Interviewer: Which surface of the target, a Streptococcus acyl carrier protein, does this minibinder cover?

The target is: MKKEEIFEVLKSVAEDALDVESDEIEMSSKLIEDLDAESLDIIDLLFKVGKEIDVKLSMKEVQESIRGGLSEDEFFDDEGFVSEAGMSILNQKFPEFSKDLSVQVRTKDLLKLLDVSYLVDLFYEKVSE

The starting binder is: SREEAKRDIEEAIASLARVLIRNGASVEDIRRVLRRYLDELGVTDPALWWYALEAVDDILREIEEEEEAQ

Co-folded model of the target and the binder:
């Protein structure tokens, strides 16, 4: 299954789940800031797209992907901010991140990093297993 | 500890879902309650909210699987 096909499925699901027009949805669209998704909407997208393409992509797997191989104890510091090691991961994985969130990052800011392309890529990895 | 907080929120969410099911709540009602819970938690305890995302995802998938098994 090609990425373009996954993208079309995601657009169809998001159009219904988020009440947006499919022409508003681009690969670069941020789920929260551009498409006005809430956290449960993201959970719903993972479930519904996964059902359509017959794979399972869980929120746990999305969170693990964001951490880039670090454990939660390595990714977060004792105060609940993203650690120095975690910031290094985010800067590597999310090119636009350093422009927006370079000083201190909290857990609630992490979902704001997700764009449509990030989910399409994760689903593509699951389909290709 | 993070592990204790994660375990506690997982238990709280499972307990909330179980109570709703016992009272005849639909899947849509359960989703509505959990959405509100996540929204409030995101304001009051963002670290706990992060763990709650995984727990909510898990419980909603479990409920869907149980319905399909019937």
């Amino acid at each position: 299954m090609k990425k373009e096909e996954i993208f079309e499925v995601l657009k169809s699901v998001a159009e219904d789940a988020l009440d947006v027009e499919s022409d508003e949805i681009e690969m670069s669209s941020k789920l929260i800031e551009d498409l006005d998704a809430e956290s449960l909407d993201i959970i719903d997208l993972l479930f519904k797209v996964g059902k359509e393409i017959d794979v399972k992509l869980s929120m746990k797997e999305v969170q693990e992907s964001i951490r880039g191989g670090l454990s939660e104890d390595e990714f977060f510091d004792d105060e609940g901010f993203v650690s120095e090691a975690g910031m290094s991961i985010l800067n590597q994985k999310f090119p636009e991140f350093s422009k927006d969130l370079s000083v201190q990052v909290r857990t609630k800011d992490l979902l704001k990093l997700l764009d449509v392309s990030y989910l399409v890529d994760l689903f593509y990895e699951k389909v290709s297993e | 500890s993070r592990e204790e907080a994660k375990r506690d929120i997982e238990e709280a969410i499972a307990s909330l879902a179980r109570v709703l099911i016992r009272n005849g709540a639909s899947v849509e009602d359960i989703r509505r309650v959990l959405r509100r819970y996540l929204d409030e938690l995101g304001v009051t305890d963002p670290a706990l909210w992060w763990y709650a995302l995984e727990a909510v995802d898990d419980i909603l998938r479990e409920i869907e699987e149980e319905e399909e098994a019937q």

Designer: A mostly helical face, with a hydrophobic strip bordered by acidic patches. The binder's third helix lies along the strip, and its first two reach the acids. All structures and effects here are computed predictions, not measurements, and real binding may differ. Each step mutates the best binder so far, the template.

Interviewer: Which way does predicted affinity move with R31K, W50L, L53G and R61G?

Designer: Binder Arg31 pairs with target Asp44, while Trp50, Leu53 and Arg61 cover the target's strip from Leu111 through Met59 to Phe47. Predicted affinity moves sharply downward. No reliable pose emerges. Smaller side chains probably uncover the strip, and glycines may loosen the helix.

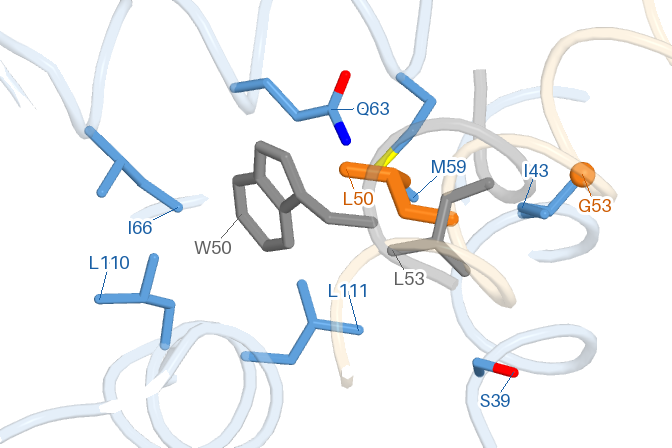
W50L and L53G overlaid on the template's pose, with old side chains gray, new ones orange, and target residues including Met59 and Leu111 blue. Only one of the repeated predictions is pictured each time, with dashes for its possible hydrogen bonds; some don't hold up in repeat predictions, and the text doesn't count them.

Interviewer: Describe the change in predicted affinity from R35K, E54I and E64R.

Designer: Binder Arg35 pairs with target Glu38 and Asp41, Glu54 touches target Lys60, and Glu64 target Phe47. Predicted affinity rises, making this the template. Lys35 keeps the Glu38 salt bridge, Ile54 adds target Met59, and Arg64 gains a bridge to target Asp44. Hydrophobic cover and complementary charge may both help.

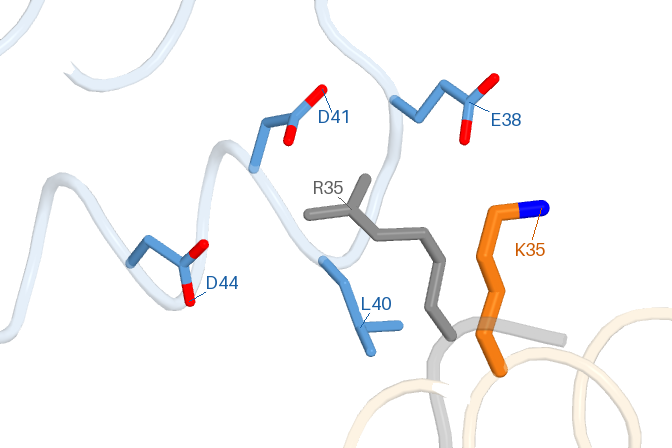
R35K beside target Glu38, Leu40 and Asp41.

Interviewer: Can I order K6H, I54Q, D57F and R61E without worrying about losing binding?

Designer: Binder Lys6 pairs with target Glu72, Ile54 touches target Met59, and Asp57 and Arg61 hydrogen-bond to the target's backbone. No, predicted binding drops steeply. The binder has no dependable placement, perhaps because phenylalanine cannot make aspartate's hydrogen bond and glutamine is less hydrophobic than isoleucine.

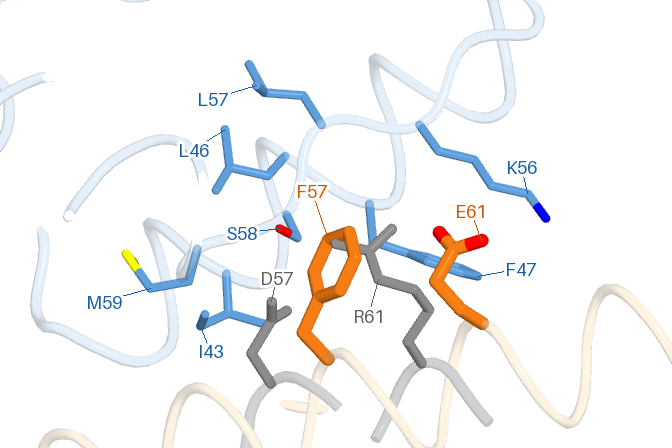
D57F and R61E near target Ile43, Phe47 and Met59.

Interviewer: Where does affinity go with K35E, A47G, R64K and E68L?

Designer: Binder Lys35, Arg64 and Glu68 pair with target Glu38, Asp44 and Lys51 respectively, and Ala47 grazes a loop. It is predicted to go down. Lys64 keeps its bridge, but Leu68 shifts to target Phe47 and Glu35 faces a like charge, so poorer charge pairing is the likely cause.

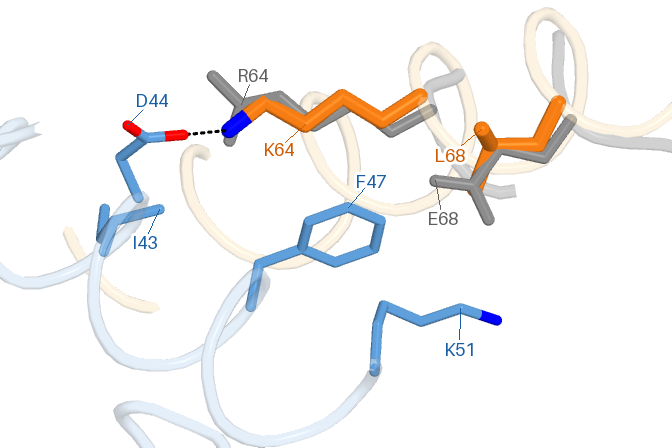
R64K and E68L near target Asp44, Phe47 and Lys51.

Interviewer: How does predicted affinity change with K35W, L53M, D57Y and R61V?

Designer: Binder Lys35 pairs with target Glu38, Leu53 and Asp57 meet target Ile43 and Met59, and Arg61 spans target Phe47 and Lys56. Predicted affinity falls a long way. Trp35 loses the bridge, Val61 loses Lys56, and Tyr57 bonds to the target's backbone at Leu57 instead of Met59. Any of these could contribute.

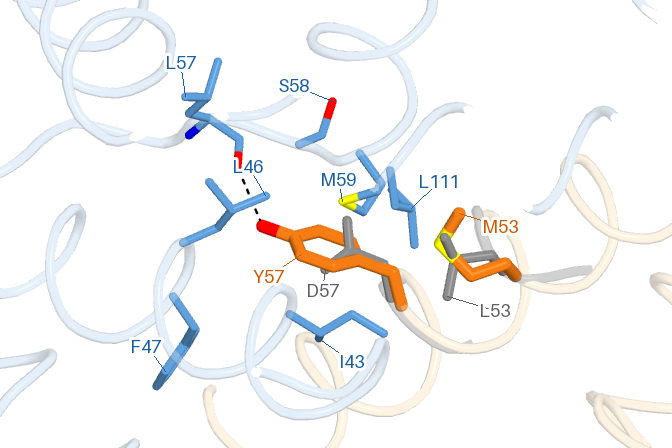
D57Y and L53M near target Ile43, Leu57 and Met59.

Interviewer: Can I order L53I, I54L, R61H and R64E and expect to keep binding?

Designer: Binder Leu53 and Ile54 share target Met59, Arg61 reaches target Lys56, and Arg64 pairs with target Asp44. No, modelled binding drops heavily. Leu54 keeps its contacts, but the other three lose those partners, which probably weakens the third helix's hold.

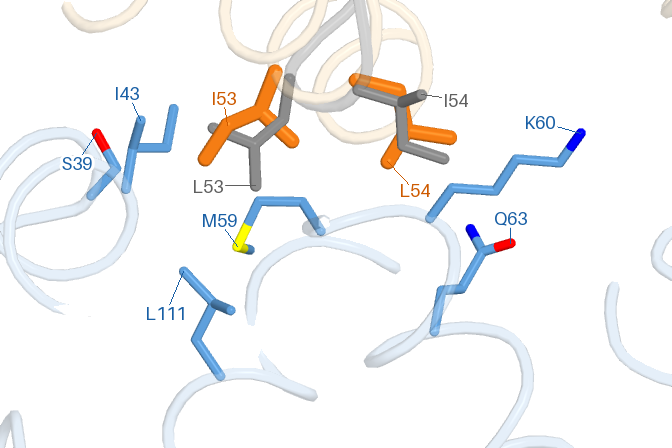
L53I and I54L near target Ile43, Met59 and Lys60.

Interviewer: Which direction does affinity take with R31A, I54V and E68D?

Designer: Binder Arg31 bridges to target Asp41 and Asp44, Ile54 lies against target Met59 and Lys60, and Glu68 pairs with target Lys51. The predicted direction is downward. Val54 and Asp68 retain their partners, so I suspect the bridges that Ala31 loses and nothing replaces.

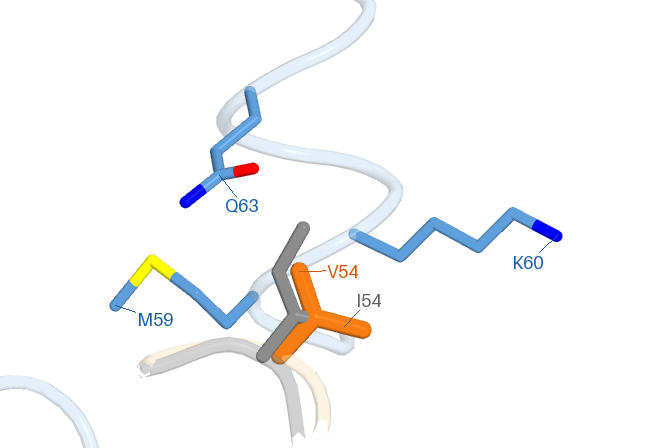
I54V beside target Met59, Lys60 and Gln63.

Interviewer: Describe the predicted effect of R31D, K35R and L38I.

Designer: Binder Arg31 and Lys35 engage the acids around target Leu40, which binder Leu38 only brushes. Predicted affinity holds about steady, and the template stays. Asp31 sits near target Asp44, but Arg35 now pairs with target Glu38, Asp41 and Asp44, and Ile38 rests on Leu40. The new arginine seems to take over the old one's job.

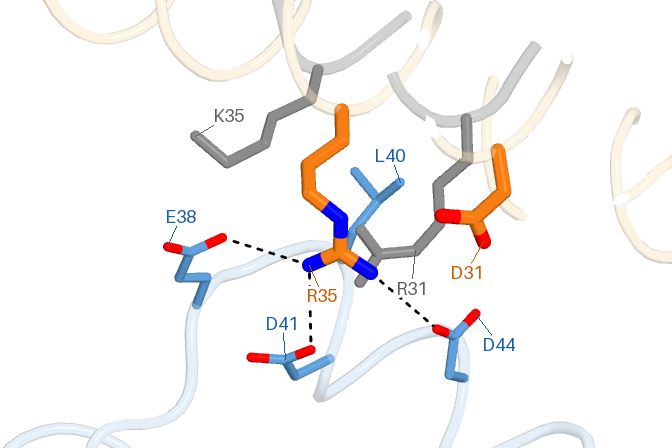
K35R and R31D facing target Glu38, Asp41 and Asp44.

Interviewer: Is it safe to order K6R, W49Q, W50S and I54Q?

Designer: Binder Lys6 pairs with target Glu72, both tryptophans contact target Leu111, and Ile54 covers target Met59. No, binding is predicted to drop greatly. No convincing complex forms, plausibly because three hydrophobic side chains turn polar.

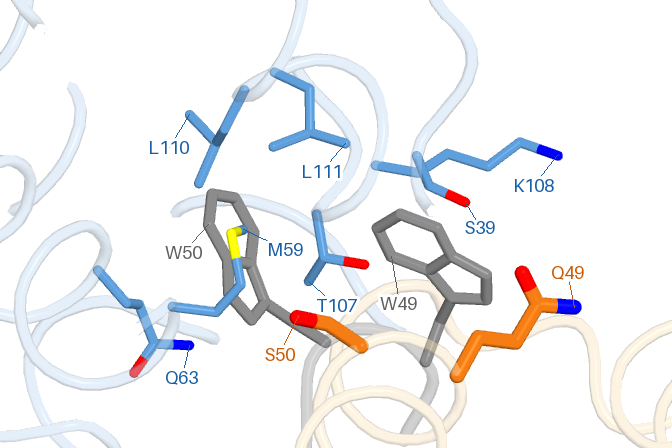
W50S and W49Q overlaid on the template's pose, near target Met59, Lys108 and Leu111.

Interviewer: Which way does affinity move with K35E, D57S and E68R?

Designer: Binder Lys35 and Glu68 pair with target Glu38 and Lys51, and Asp57 bonds to the backbone of target Met59. Downward, in the prediction. Ser57 loses that bond, and both salt bridges become like-charge encounters that presumably repel.

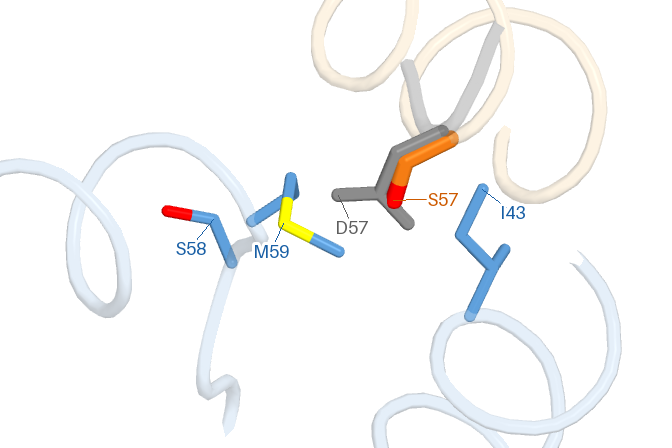
D57S beside target Ile43, Ser58 and Met59.

Interviewer: What happens to predicted affinity with R31I, K35F, D57E and R61M?

Designer: Binder Arg31 and Lys35 engage the target's acids, Asp57 its backbone, and Arg61 its Phe47 and Lys56. Predicted affinity falls sharply. Glu57 preserves the backbone bond, while Met61 loses Lys56. Ile31 and Phe35 touch target Leu40 but cannot pair with the surrounding acids, which is probably costly.

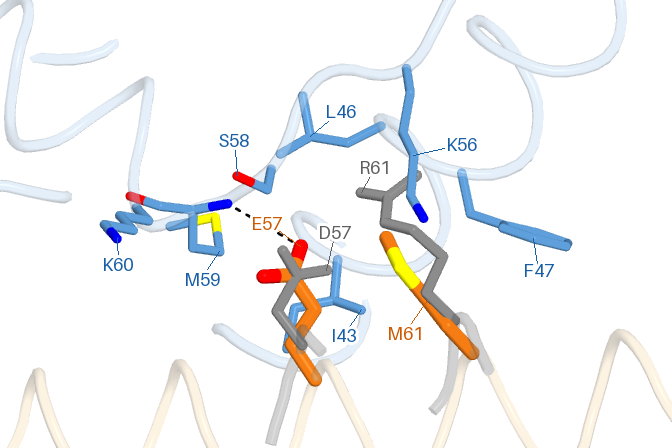
D57E and R61M near target Phe47, Lys56 and Met59.

Interviewer: Can I order W50F, V56I, R61Y and E65M without risking binding?

Designer: Binder Trp50 sits among target Met59, Leu110 and Leu111, and Arg61 against target Phe47 and Lys56. Val56 and Glu65 scarcely reach the target. Yes, predicted binding improves, and this becomes the template. Phe50 adds target Phe76, Ile56 meets target Leu40, and Met65 covers target Phe47 and Lys51. Tyr61 loses a backbone bond but keeps its packing, without a positive charge beside Lys56. Broader hydrophobic contact may explain the gain, though no mutation is isolated.

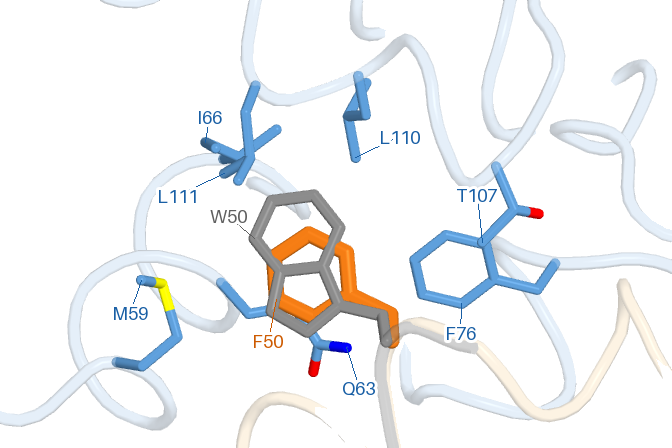
W50F among target Met59, Phe76, Leu110 and Leu111.

Interviewer: Where does affinity head with K6E, A47F, F50T and L53W?

Designer: Binder Lys6 pairs with target Glu72 and Asp73, Ala47 touches target Asp78, and Phe50 and Leu53 flank target Met59. Expected affinity heads far downward. The pose is uncertain. Threonine may underfill its site, tryptophan may crowd its own, and glutamate may repel the acids.

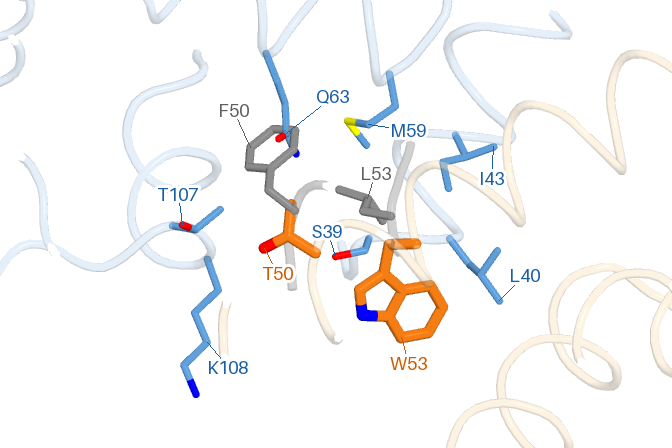
F50T and L53W near target Ile43, Met59 and Gln63.

Interviewer: Describe how predicted affinity responds to R2E, A47L, L53H and I54T.

Designer: Binder Arg2 bridges to target Asp73 and Asp78, Ala47 touches the latter, and Leu53 and Ile54 cover target Met59. Predicted affinity falls steeply. Without a trustworthy pose, I can only suspect the reversed charge and the more polar groups over the strip.

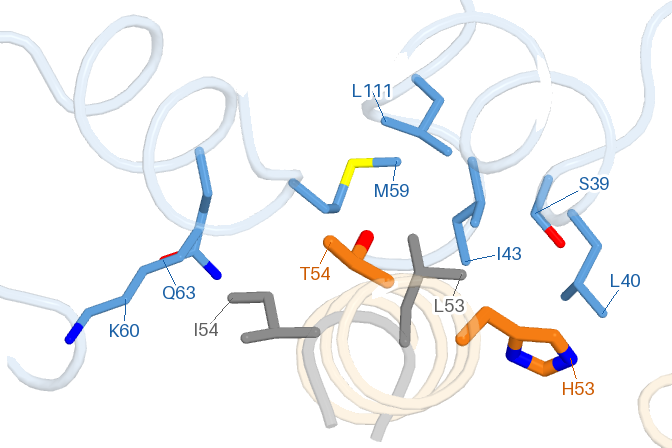
L53H and I54T overlaid on the template's pose, near target Ile43, Met59 and Lys60.

Interviewer: Could I order R2K, K6Q, R18K and R22D without losing binding?

Designer: Binder Arg2 and Lys6 engage target Glu72, Asp73 and Asp78 between them, while Arg18 and Arg22 make no lasting contact. Yes, predicted binding holds roughly steady, though the template stays. Lys2 keeps only Asp73 and Gln6 skims Glu72, suggesting the lost bridges matter little.

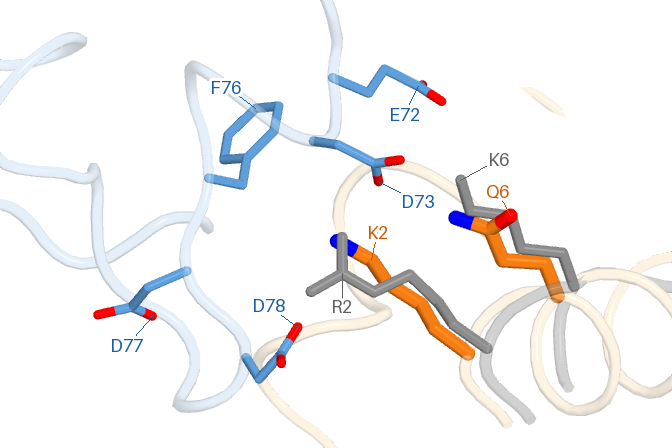
R2K and K6Q near target Glu72, Asp73 and Asp78.

Interviewer: Which way does a step with R2K, Y37F, F50M and M65E move affinity?

Designer: Binder Arg2 pairs with target acids, Tyr37 has no regular partner, Phe50 fills its hydrophobic site, and Met65 covers target Phe47 and Lys51. Computed affinity moves down. Met50 loses target Met59, Phe76 and Leu111, Glu65 pairs with Lys51 but leaves Phe47, and Lys2 hardly reaches target Asp73. Since the previous step tolerates R2K, lost packing seems the likelier cause.

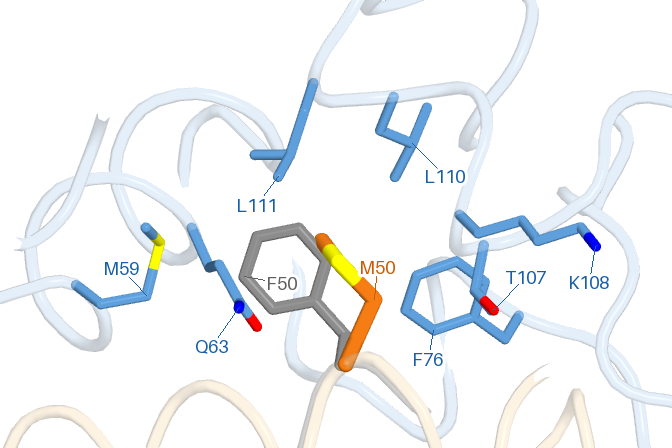
F50M among target Met59, Phe76 and Leu111.

Interviewer: Describe the change in predicted affinity from R2K, K6Q and R22E.

Designer: Binder Arg2 and Lys6 bridge to the acids around target Asp73, and Arg22 has no stable target partner. Predicted affinity is about level, so the template stands. Only the bridge from Lys2 to Asp73 survives there, again suggesting a tolerant edge.

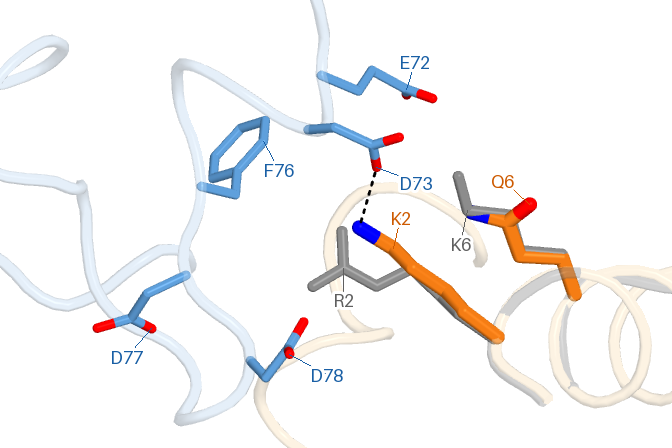
R2K and K6Q beside target Glu72, Asp73 and Phe76.

Interviewer: Which design is best overall?

Designer: The one carrying R35K, E54I and E64R, followed by W50F, V56I, R61Y and E65M. It is predicted to bind far better than the start, with a confidently modelled interface.

Its sequence is: SREEAKRDIEEAIASLARVLIRNGASVEDIRRVLKRYLDELGVTDPALWFYALIAIDDILYEIRMEEEAQ

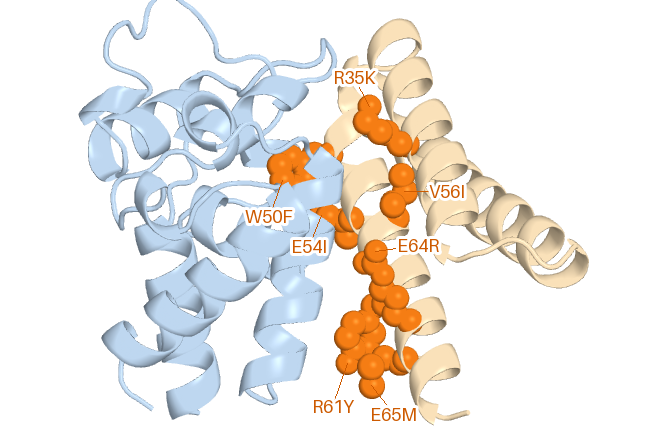
The final complex, with the target pale blue, the binder pale orange, and side chains that differ from the start as orange spheres.

Interviewer: What does this target want from a binder?

Designer: The predictions favor a hydrophobic third helix: binder Trp49 and an aromatic at 50 against target Leu111, binder Leu53 and Ile54 around target Met59, binder Ile56 on target Leu40, and binder Tyr61 and Met65 over target Phe47. Amid these, binder Asp57 supplies a hydrogen bond to the target's backbone.

They also favor positive side chains at binder positions 31, 35 and 64, facing target Glu38, Asp41 and Asp44, and an acid at 68 for target Lys51. Arginine at 35 may cover for losing it at 31, and positions 2 and 6 tolerate milder substitutions. Because the mutations come in groups, each preference is an inference. The changes to avoid, by these predictions, are small or polar residues at 49, 50, 53 and 54, acids at 35 or 64, and anything that leaves the acids around target Leu40 unpaired.